# Shaping a minibinder against a Sphingomonas NMCC_0638 family protein

The starting design is a 63-residue minibinder that sets one strand and two helices against its target, an NMCC_0638 family (lipo)protein from Sphingomonas. The target sequence may represent a single domain.

Target sequence: MIGTVLFGLLAQAAAVPAPSVPLVTDPRLPRMAALYEEVCLKAFPNDGAIDRAMTRKGVTPLTPEQVRVTMNDDPARGWSFDDDGKTVLVFLELPPYHACSVRWPAAAGTPDLAPYRAVADPYMATATGWITMPPTNMDRGDIHISAGGAQRMVPSGGSEALYIIDQTITDPARRAAGETGIDRRLVHQLKEG

Starting design: MKLDIVVPDPFDEDETYKVVAEGLEDEDSIKYWMIFLKLVIFDLSKPKDFIEALKILKKEKEE

Modelled complex:
């Protein structure tokens, strides 16, 4: 259960993972966390601010077809970043699931989340009511998903969540063909009440 | 307490999620977690082809 250990970020006590699994470093996570902070924590939910940030960065917008394939026809926009020759995707999902996410391929293993907490914890400290969600593991078809994070109920009656999703392929043939990495994303989501 | 439930995929009637979580001890914790779970599942259903999209985008860059 790859994600079980990841999501003690906001526990009243430190979430001391059982020392059963060595943590690995995701060498991209510090840069992905910085991008997430700039676009998804500081600019989001202001869609115009996100647009201006993307224009300043000079990044390539995803085509309508690429968005349609990746977002299953939900109203969204996306951008592709180059990170040392490797692709990073940023999605802005429009209401009713107003969300901002940074998504990248990661190496296998349970990651050290310190770089993520370095941006997420200060963000959450600006408001009260954040509750850490228990690690949640799911199977759907040939995908295993580990999810965790925190959420709060906002005064207007909706909710706000920060979460990490790790997806892996479980189909043996696809794994034998080399699809053994983690599809990782950081998400900031708002839901109206 | 351990929850082990099956949730329909809201965007694919032929798929379900088998969901496991531990540490939910009271009704309020479960209600909070169900809100969170719904958010996550809706996010997962949208990008179900994302791994393939990443492969396509990587191929184009390697040209």
């Amino acid at each position: 259960m790859i994600g079980t250990v990841l999501f003690g970020l906001l526990a009243q006590a430190a979430a001391v993972p059982a020392p059963s699994v060595p943590l690995v470093t995701d060498p991209r996570l510090p840069r992905m966390a910085a991008l997430y902070e700039e676009v998804c924590l500081k600019a989001f939910p202001n869609d115009g601010a996100i647009d201006r940030a993307m224009t300043r960065k000079g990044v390539t917008p995803l085509t309508p077809e690429q968005v349609r394939v990746t977002m299953n026809d939900d109203p969204a926009r996306g951008w592709s970043f180059d990170d040392d020759g490797k692709t990073v995707l940023v999605f802005l999902e429009l209401p009713p699931y107003h969300a901002c996410s940074v998504r990248w391929p990661a190496a296998a293993g349970t990651p050290d989340l310190a770089p993520y907490r370095a941006v997420a914890d200060p963000y959450m400290a600006t408001a009260t009511g954040w509750i850490t969600m228990p690690p949640t593991n799911m199977d759907r078809g040939d995908i295993h998903i580990s999810a965790g994070g925190a959420q709060r109920m906002v005064p207007s009656g909706g909710s706000e969540a920060l979460y990490i999703i790790d997806q892996t392929i479980t189909d043996p043939a696809r794994r034998a063909a080399g699809e053994t990495g983690i599809d990782r994303r950081l998400v900031h989501q708002l839901k109206e009440g | 307490m351990k929850l082990d439930i099956v949730v329909p995929d809201p965007f694919d009637e032929d798929e379900t999620y088998k969901v496991v979580a531990e540490g939910l001890e009271d009704e309020d914790s479960i209600k909070y977690w169900m809100i969170f779970l719904k958010l996550v599942i809706f996010d997962l259903s949208k990008p179900k082809d994302f791994i393939e999209a990443l492969k396509i985008l990587k191929k184009e860059k390697e040209e």

The binder's second strand pairs, backbone to backbone, with the target strand carrying N137 and D139. Its first helix lies across the target's sheet around M133, Y163 and I165. The following loop reaches the target's acidic D74 and E93, and the second helix rests near target T87 and L89.

All structures and binding outcomes here are computed, and none has been measured. Each mutant is made from the working design, the best one so far, and compared with it. Changes always refer to binder residues.

## The helices and their connecting loop

The first mutant is F36N/L57M. In the first helix, F36 rests against target M133 and Y163, while L57 in the second touches target Q66 and L89. Carrying these changes, the binder forms a far weaker predicted interaction than the starting design. No reliable bound arrangement emerges, so there are no new contacts to inspect. Replacing an aromatic ring with a small amide plausibly leaves a nonpolar patch uncovered, although L57M may contribute. Both changes are dropped.

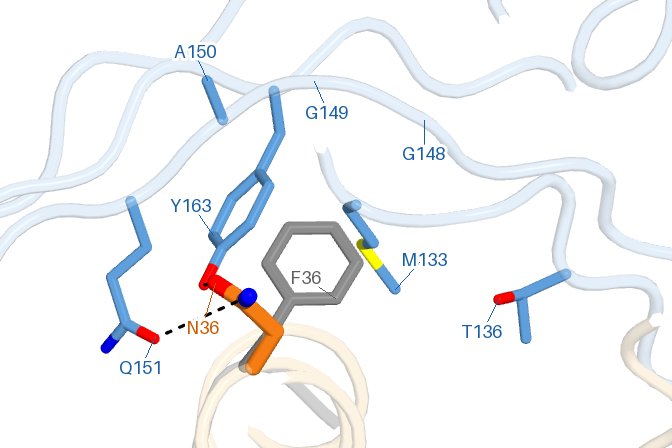
F36N is shown near target M133, Q151 and Y163, with the old side chain gray, the new one orange and target residues blue. Throughout, dashed lines are the polar contacts of just the one model drawn; a bond that most other predictions lack is treated as absent in the text.

F42M/E52P replaces a ring that touches target Y97 and a glutamate that forms a salt bridge with target R174. With this pair, the modelled complex seems about as tightly bound. M42 still meets target Y97, while P52 finds no lasting partner, which suggests that the salt bridge is dispensable. The starting design stays in place.

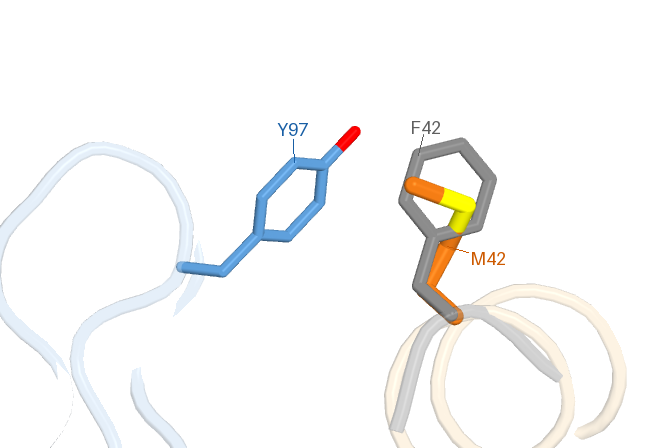
F42M is shown beside target Y97.

In K46N/A53I, the original loop lysine forms salt bridges with target D74 and E93 and also contacts target M71, N72 and Y97. A53 only grazes target V69 and T70. The pair strengthens predicted binding and becomes the working design. N46 hydrogen-bonds to target N72 and the backbone of target V69, and I53 settles against target T70. These contacts may outweigh the lost salt bridges, which are costly to shield from water, but neither change can be credited alone.

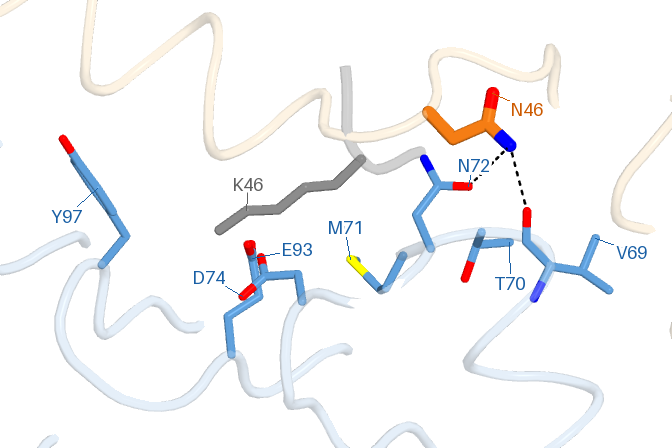
K46N is shown among target V69, N72, D74 and E93.

W33L/P47W removes one tryptophan and adds another. W33 covers target P134 and T136, hydrogen-bonding to the latter, and P47 now touches target R140. This mutant's computed interaction roughly matches that of the working design. L33 retains only target P134, while W47 reaches target M71, A76, F91 and E93. A gain in the loop may offset a loss in the helix. Neither change is kept.

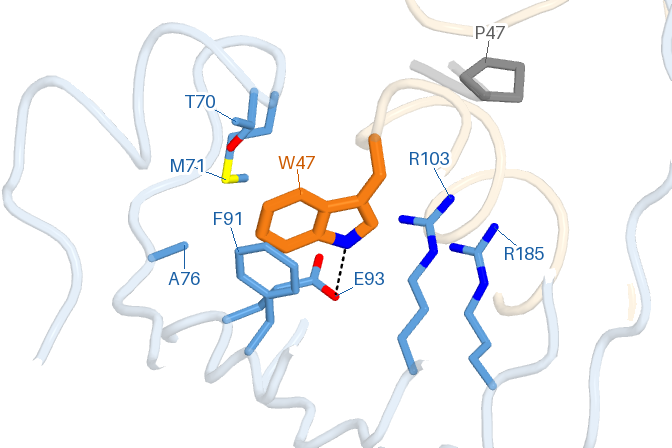
P47W is shown near target M71, F91 and E93, with the old binder laid onto the new pose.

L44E/I53M/L54Q alters three nonpolar contacts: L44 with target I145 and I165, I53 with target T70, and L54 with target T87. The predicted complex seems far more loosely bound, with no dependable placement of the binder, and the mutant is discarded. Burying a carboxylate between two isoleucines is a likely cost, though the other changes may add to it.

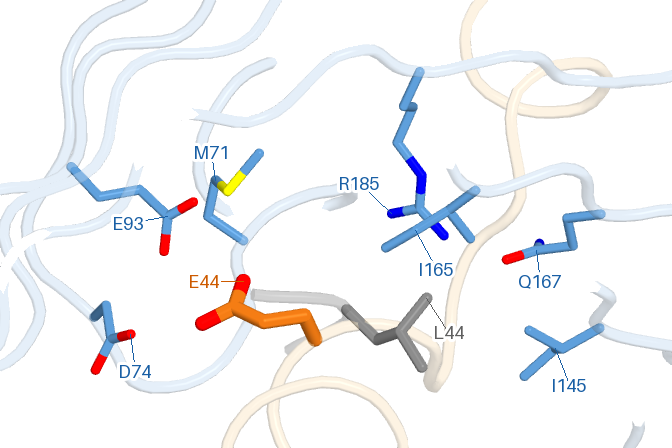
L44E is shown with target I145, I165, Q167 and R185.

## The paired strand and the first helix

In E15R/E22Q/D43T, E15 initially lies against target R140, and E22 skims target P134 and P135. D43 forms a salt bridge with target R185 but sits near the like-charged target E93. The changes weaken predicted binding and are not retained. T43 hydrogen-bonds to target Y163 and Q189, Q22 remains peripheral, and R15 puts a positive charge beside target R140, which loses its salt bridge to binder D12. That repulsion or the missing charge at position 43 could be responsible.

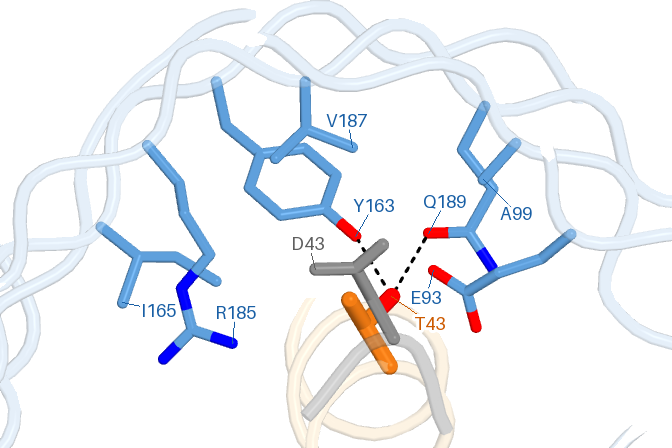
D43T is shown among target E93, Y163, R185 and Q189.

A21V/F42H changes a strand alanine that scarcely reaches target P134, P135 and T136, along with the ring beside target Y97. Carrying both, the binder forms a stronger predicted interaction, and this becomes the working design. V21 now rests on target P134, and H42 preserves the contact with target Y97. Valine suits strands and may fill a small gap, while histidine may suit the nearby acidic surface. Their contributions cannot be separated.

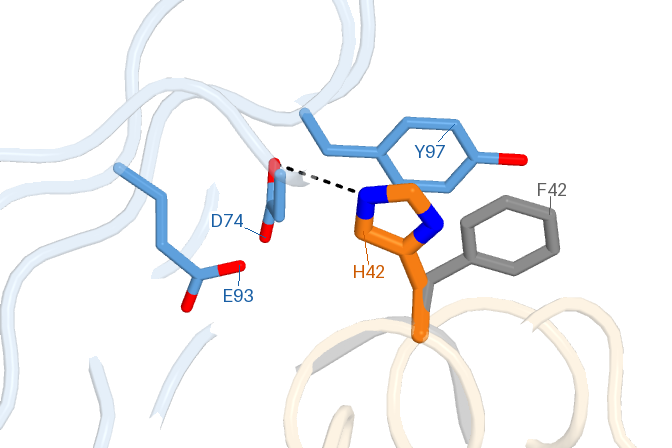
F42H is shown with target D74, E93 and Y97.

F11Q/F36L removes two rings, one against target N72 and D74 and the other against target M133 and Y163. With these changes, the modelled complex seems more loosely bound, so both phenylalanines stay. Q11 hardly reaches target N72. L36 keeps its nonpolar partners, but its backbone hydrogen bond to target Q151 disappears. Reduced surface coverage at either site could explain the result.

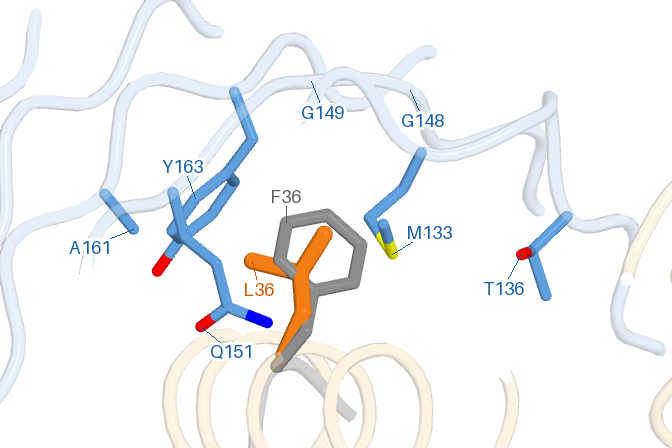
F36L is shown near target M133, Q151 and Y163.

Next comes D12E/K18H/V21H. D12 forms a salt bridge with target R140, K18 pairs through its backbone with target D139, and V21 touches target P134. The combination weakens computed binding and is set aside. H18 maintains the pairing, but E12 turns to target N72 and H21 makes only glancing contact. The lost salt bridge and poorer fit at target P134 are the likelier causes.

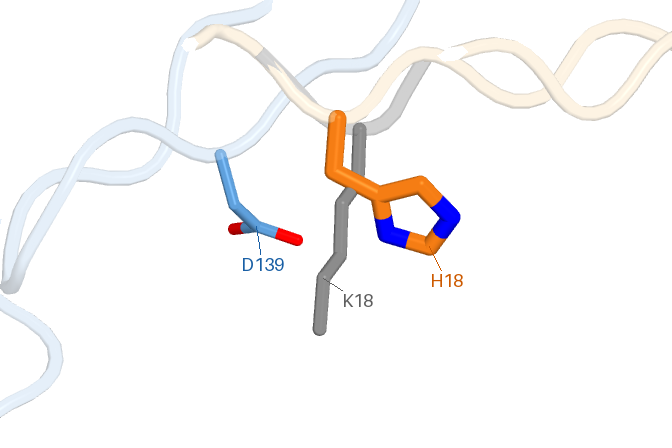
K18H is shown beside target D139.

E15Y/D43R/E60T removes three acids: E15 beside target R140, D43 between target E93 and R185, and E60 against target E65 and Q66. The resulting interaction is predicted to be about as strong as that of the working design, which stays. Y15 touches target R140 and G141, T60 keeps target E65, and R43 forms a salt bridge with target E93. Because the target offers both charges here, position 43 can apparently switch partners.

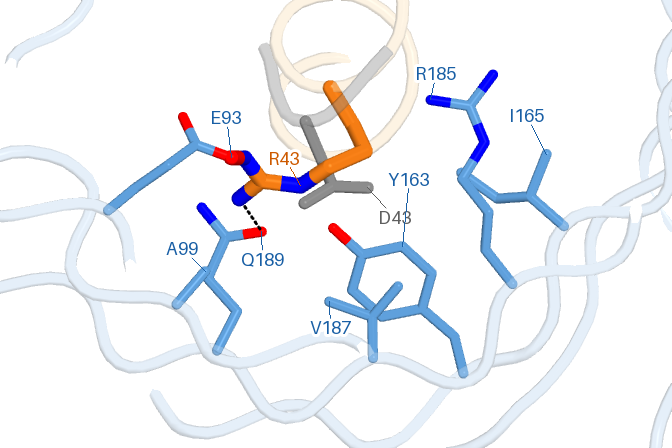
D43R is shown among target E93, I165, R185 and Q189.

F36S/I53L changes the ring on target M133 and Y163 and the isoleucine on target T70. With this pair, the predicted complex seems far more loosely bound, and neither change is kept. S36 touches target M133 and hydrogen-bonds to target Q151 but loses target Y163, while L53 spreads across target Q66, V69, T70 and L89. Every mutant lacking F36 has fared worse, which suggests that the ring matters, though it is never changed alone.

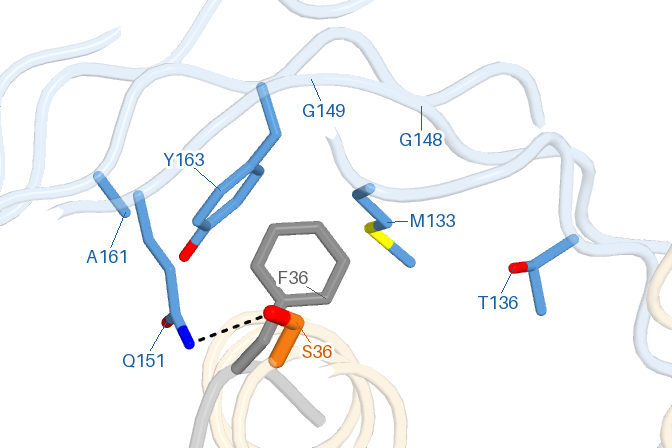
F36S is shown with target M133, Q151 and Y163.

In Y17L/K18R/E60I, the original tyrosine spans target M138, R140 and I145, K18 pairs with target D139, and E60 meets target E65 and Q66. The changes weaken modelled binding and are dropped. R18 preserves the backbone pairing and I60 adds target V69, but L17 no longer reaches target I145. Binder D12 and E15 also lose target R140, so the tyrosine may help organize this corner.

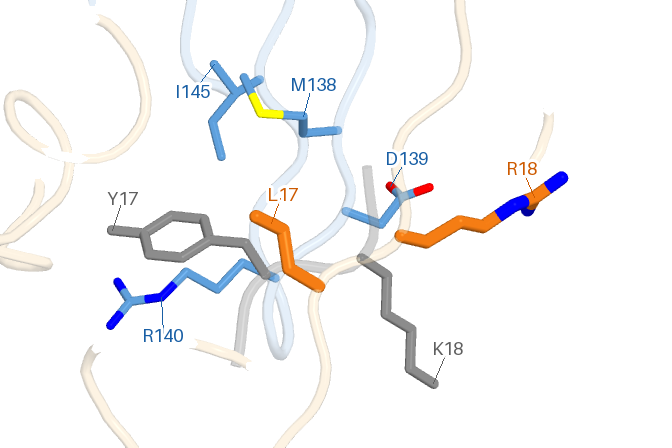
Y17L/K18R is shown beside target M138, D139, R140 and I145.

## The central loop and the surfaces on either side

Y32N/L44A/N46H alters both ends of the first helix and the loop beyond. Y32 covers target I131, M133, Q151 and M153, L44 touches target I145 and I165, and N46 contacts target V69, T70 and N72. Carrying these changes, the binder forms a stronger predicted interaction, and all three enter the working design. H46 hydrogen-bonds to target N72, D74, E93 and the M71 backbone, while its own backbone engages target R103 and R185. N32 keeps just a backbone hydrogen bond to target Q151, and A44 touches only target I145. Histidine can both donate and accept hydrogen bonds, so its network plausibly drives the gain, though the smaller residues may also let the helix settle.

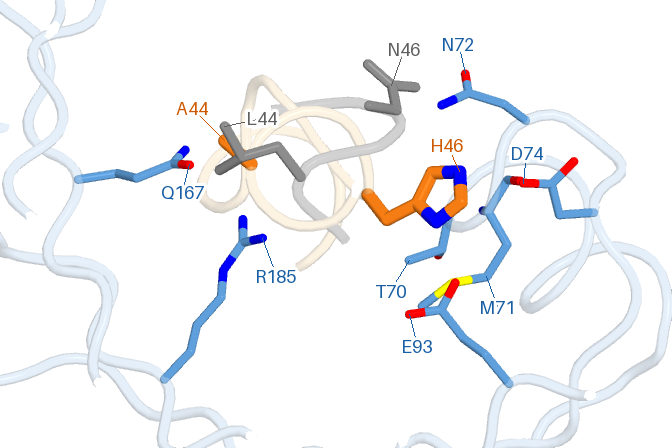
L44A/N46H is shown among target M71, N72, D74, E93 and R185.

I41L/P47D changes a helix residue touching target M138 and a proline that now rests on target T70, its backbone bonded to target R185. With these changes, the computed complex seems more loosely bound, and the working design stands. L41 keeps its partner. D47 gains a salt bridge to target R103, but binder D43 and H46 lose their bonds to that arginine. The new charge may be competing with an existing network.

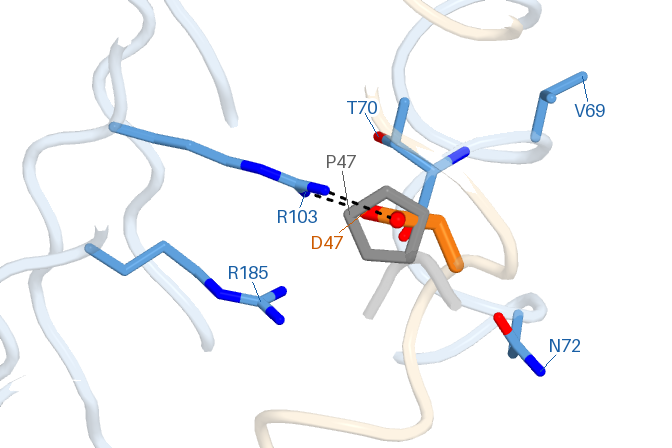
P47D is shown near target T70, R103 and R185.

In V20R/D43W/I51Q, V20 starts out paired with the backbone of target N137, D43 bridges target R103 and R185, and I51 touches target E179. The set weakens predicted binding and is discarded. R20 adds a salt bridge to target D139, W43 contacts a broad area including target E93, Y163 and V187, and Q51 largely withdraws. The added contacts may not repay the cost of placing a bulky, neutral ring among charged groups.

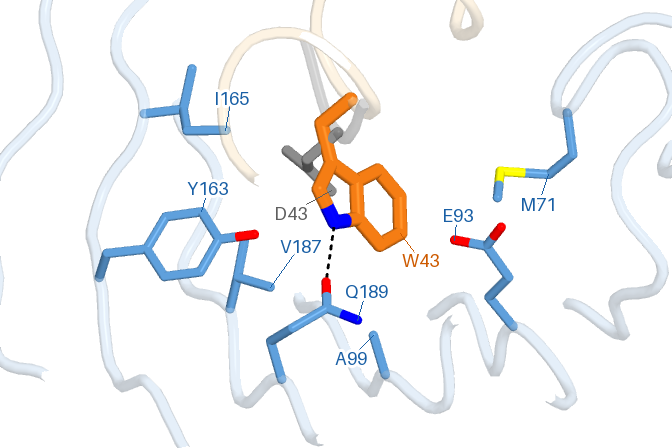
D43W is shown among target M71, E93, Y163 and V187.

Y17N/F50H replaces the tyrosine over target M138, R140 and I145 and the second helix's phenylalanine, which nestles among target L89, R103, W104, P105 and D183. This mutant forms a far weaker modelled interaction and is not kept. N17 hydrogen-bonds to target R140 but loses target I145. H50 bonds to the backbone of target T87 but loses target R103. Polar bonds seem a poor exchange for hydrophobic coverage at one or both sites.

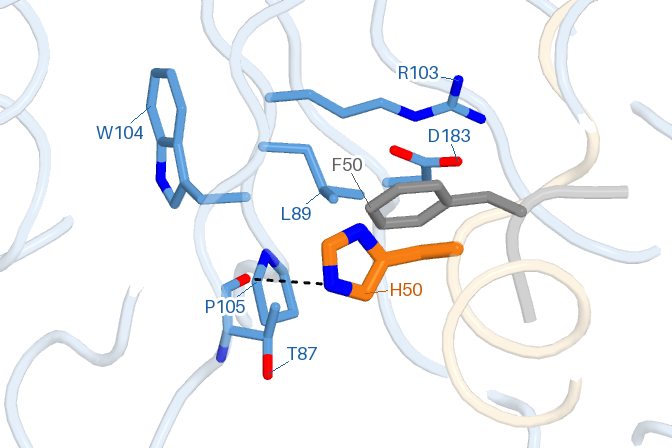
F50H is shown with target T87, L89, R103, W104, P105 and D183.

K38D/D43E/P47D involves a lysine that brushes target Y97, the aspartate bridging target R103 and R185, and the proline on target T70. The predicted complex seems about as tightly bound, so the working design stays. D38 hydrogen-bonds to target Y97, E43 keeps the salt bridge to target R185, and D47 now pairs with target R140. The effect of P47D therefore appears to depend on the changes around it.

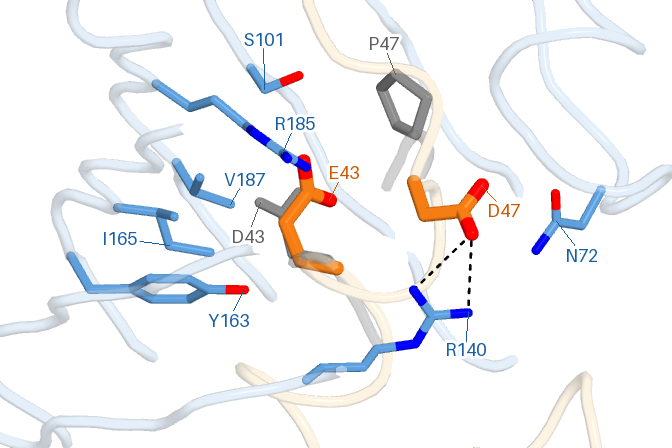
D43E/P47D is shown near target R140, Y163 and R185.

Y17Q/V20S changes two strand residues, the tyrosine on target M138, R140 and I145 and the valine paired with target N137. The pair greatly weakens predicted binding and is dropped. S20 retains the backbone bond, while Q17 misses target I145, as leucine and asparagine do. That recurring loss points to the tyrosine, although serine may also make the strand less stable.

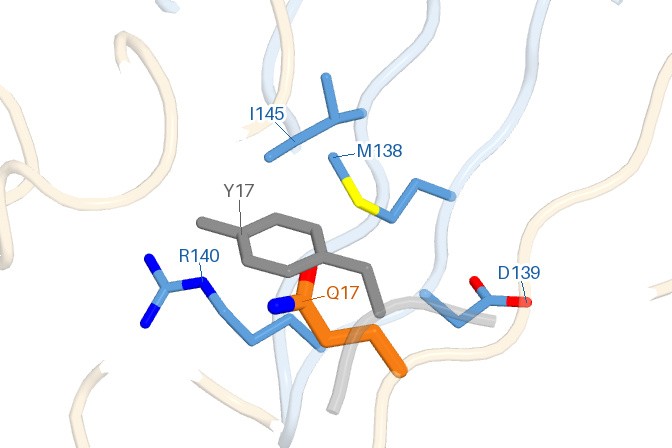
Y17Q is shown beside target M138, R140 and I145.

## The interface as a whole

The best design carries A21V/Y32N/F42H/L44A/K46H/A53I, with position 46 passing through asparagine along the way. It is predicted to bind far more strongly than the starting design, and its interface is modelled with confidence.

Final design: MKLDIVVPDPFDEDETYKVVVEGLEDEDSIKNWMIFLKLVIHDASHPKDFIEILKILKKEKEE

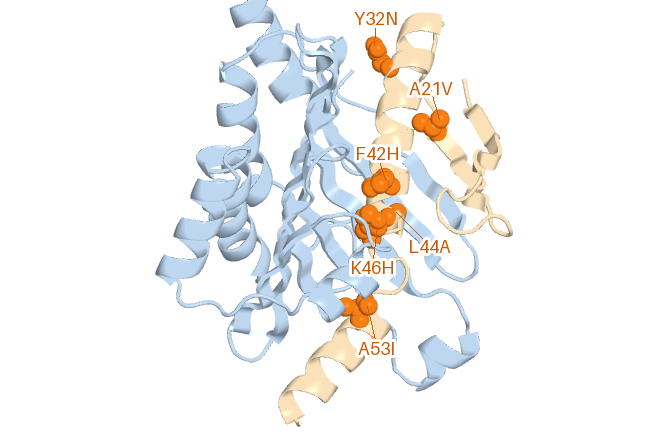
The final complex is shown with the target pale blue, the binder pale orange and the side chains that differ from the start as orange spheres.

The predictions favor a binder that pairs the backbone of positions 18 and 20 with the target's strand and places large aromatic side chains at Y17, F36 and probably F50. They also favor valine at 21 against target P134, isoleucine at 53, histidine at 42 beside target Y97, and histidine at 46 among target N72, D74 and E93. Position 43 appears to suit a charged side chain of either sign, while positions 32 and 44 can be small.

The same predictions argue against shrinking the aromatic anchors, burying an acid at 44, or giving up the charge at 43. Because the changes come in groups, each preference is an inference, and a new hydrogen bond or salt bridge should always be weighed against the contacts it displaces.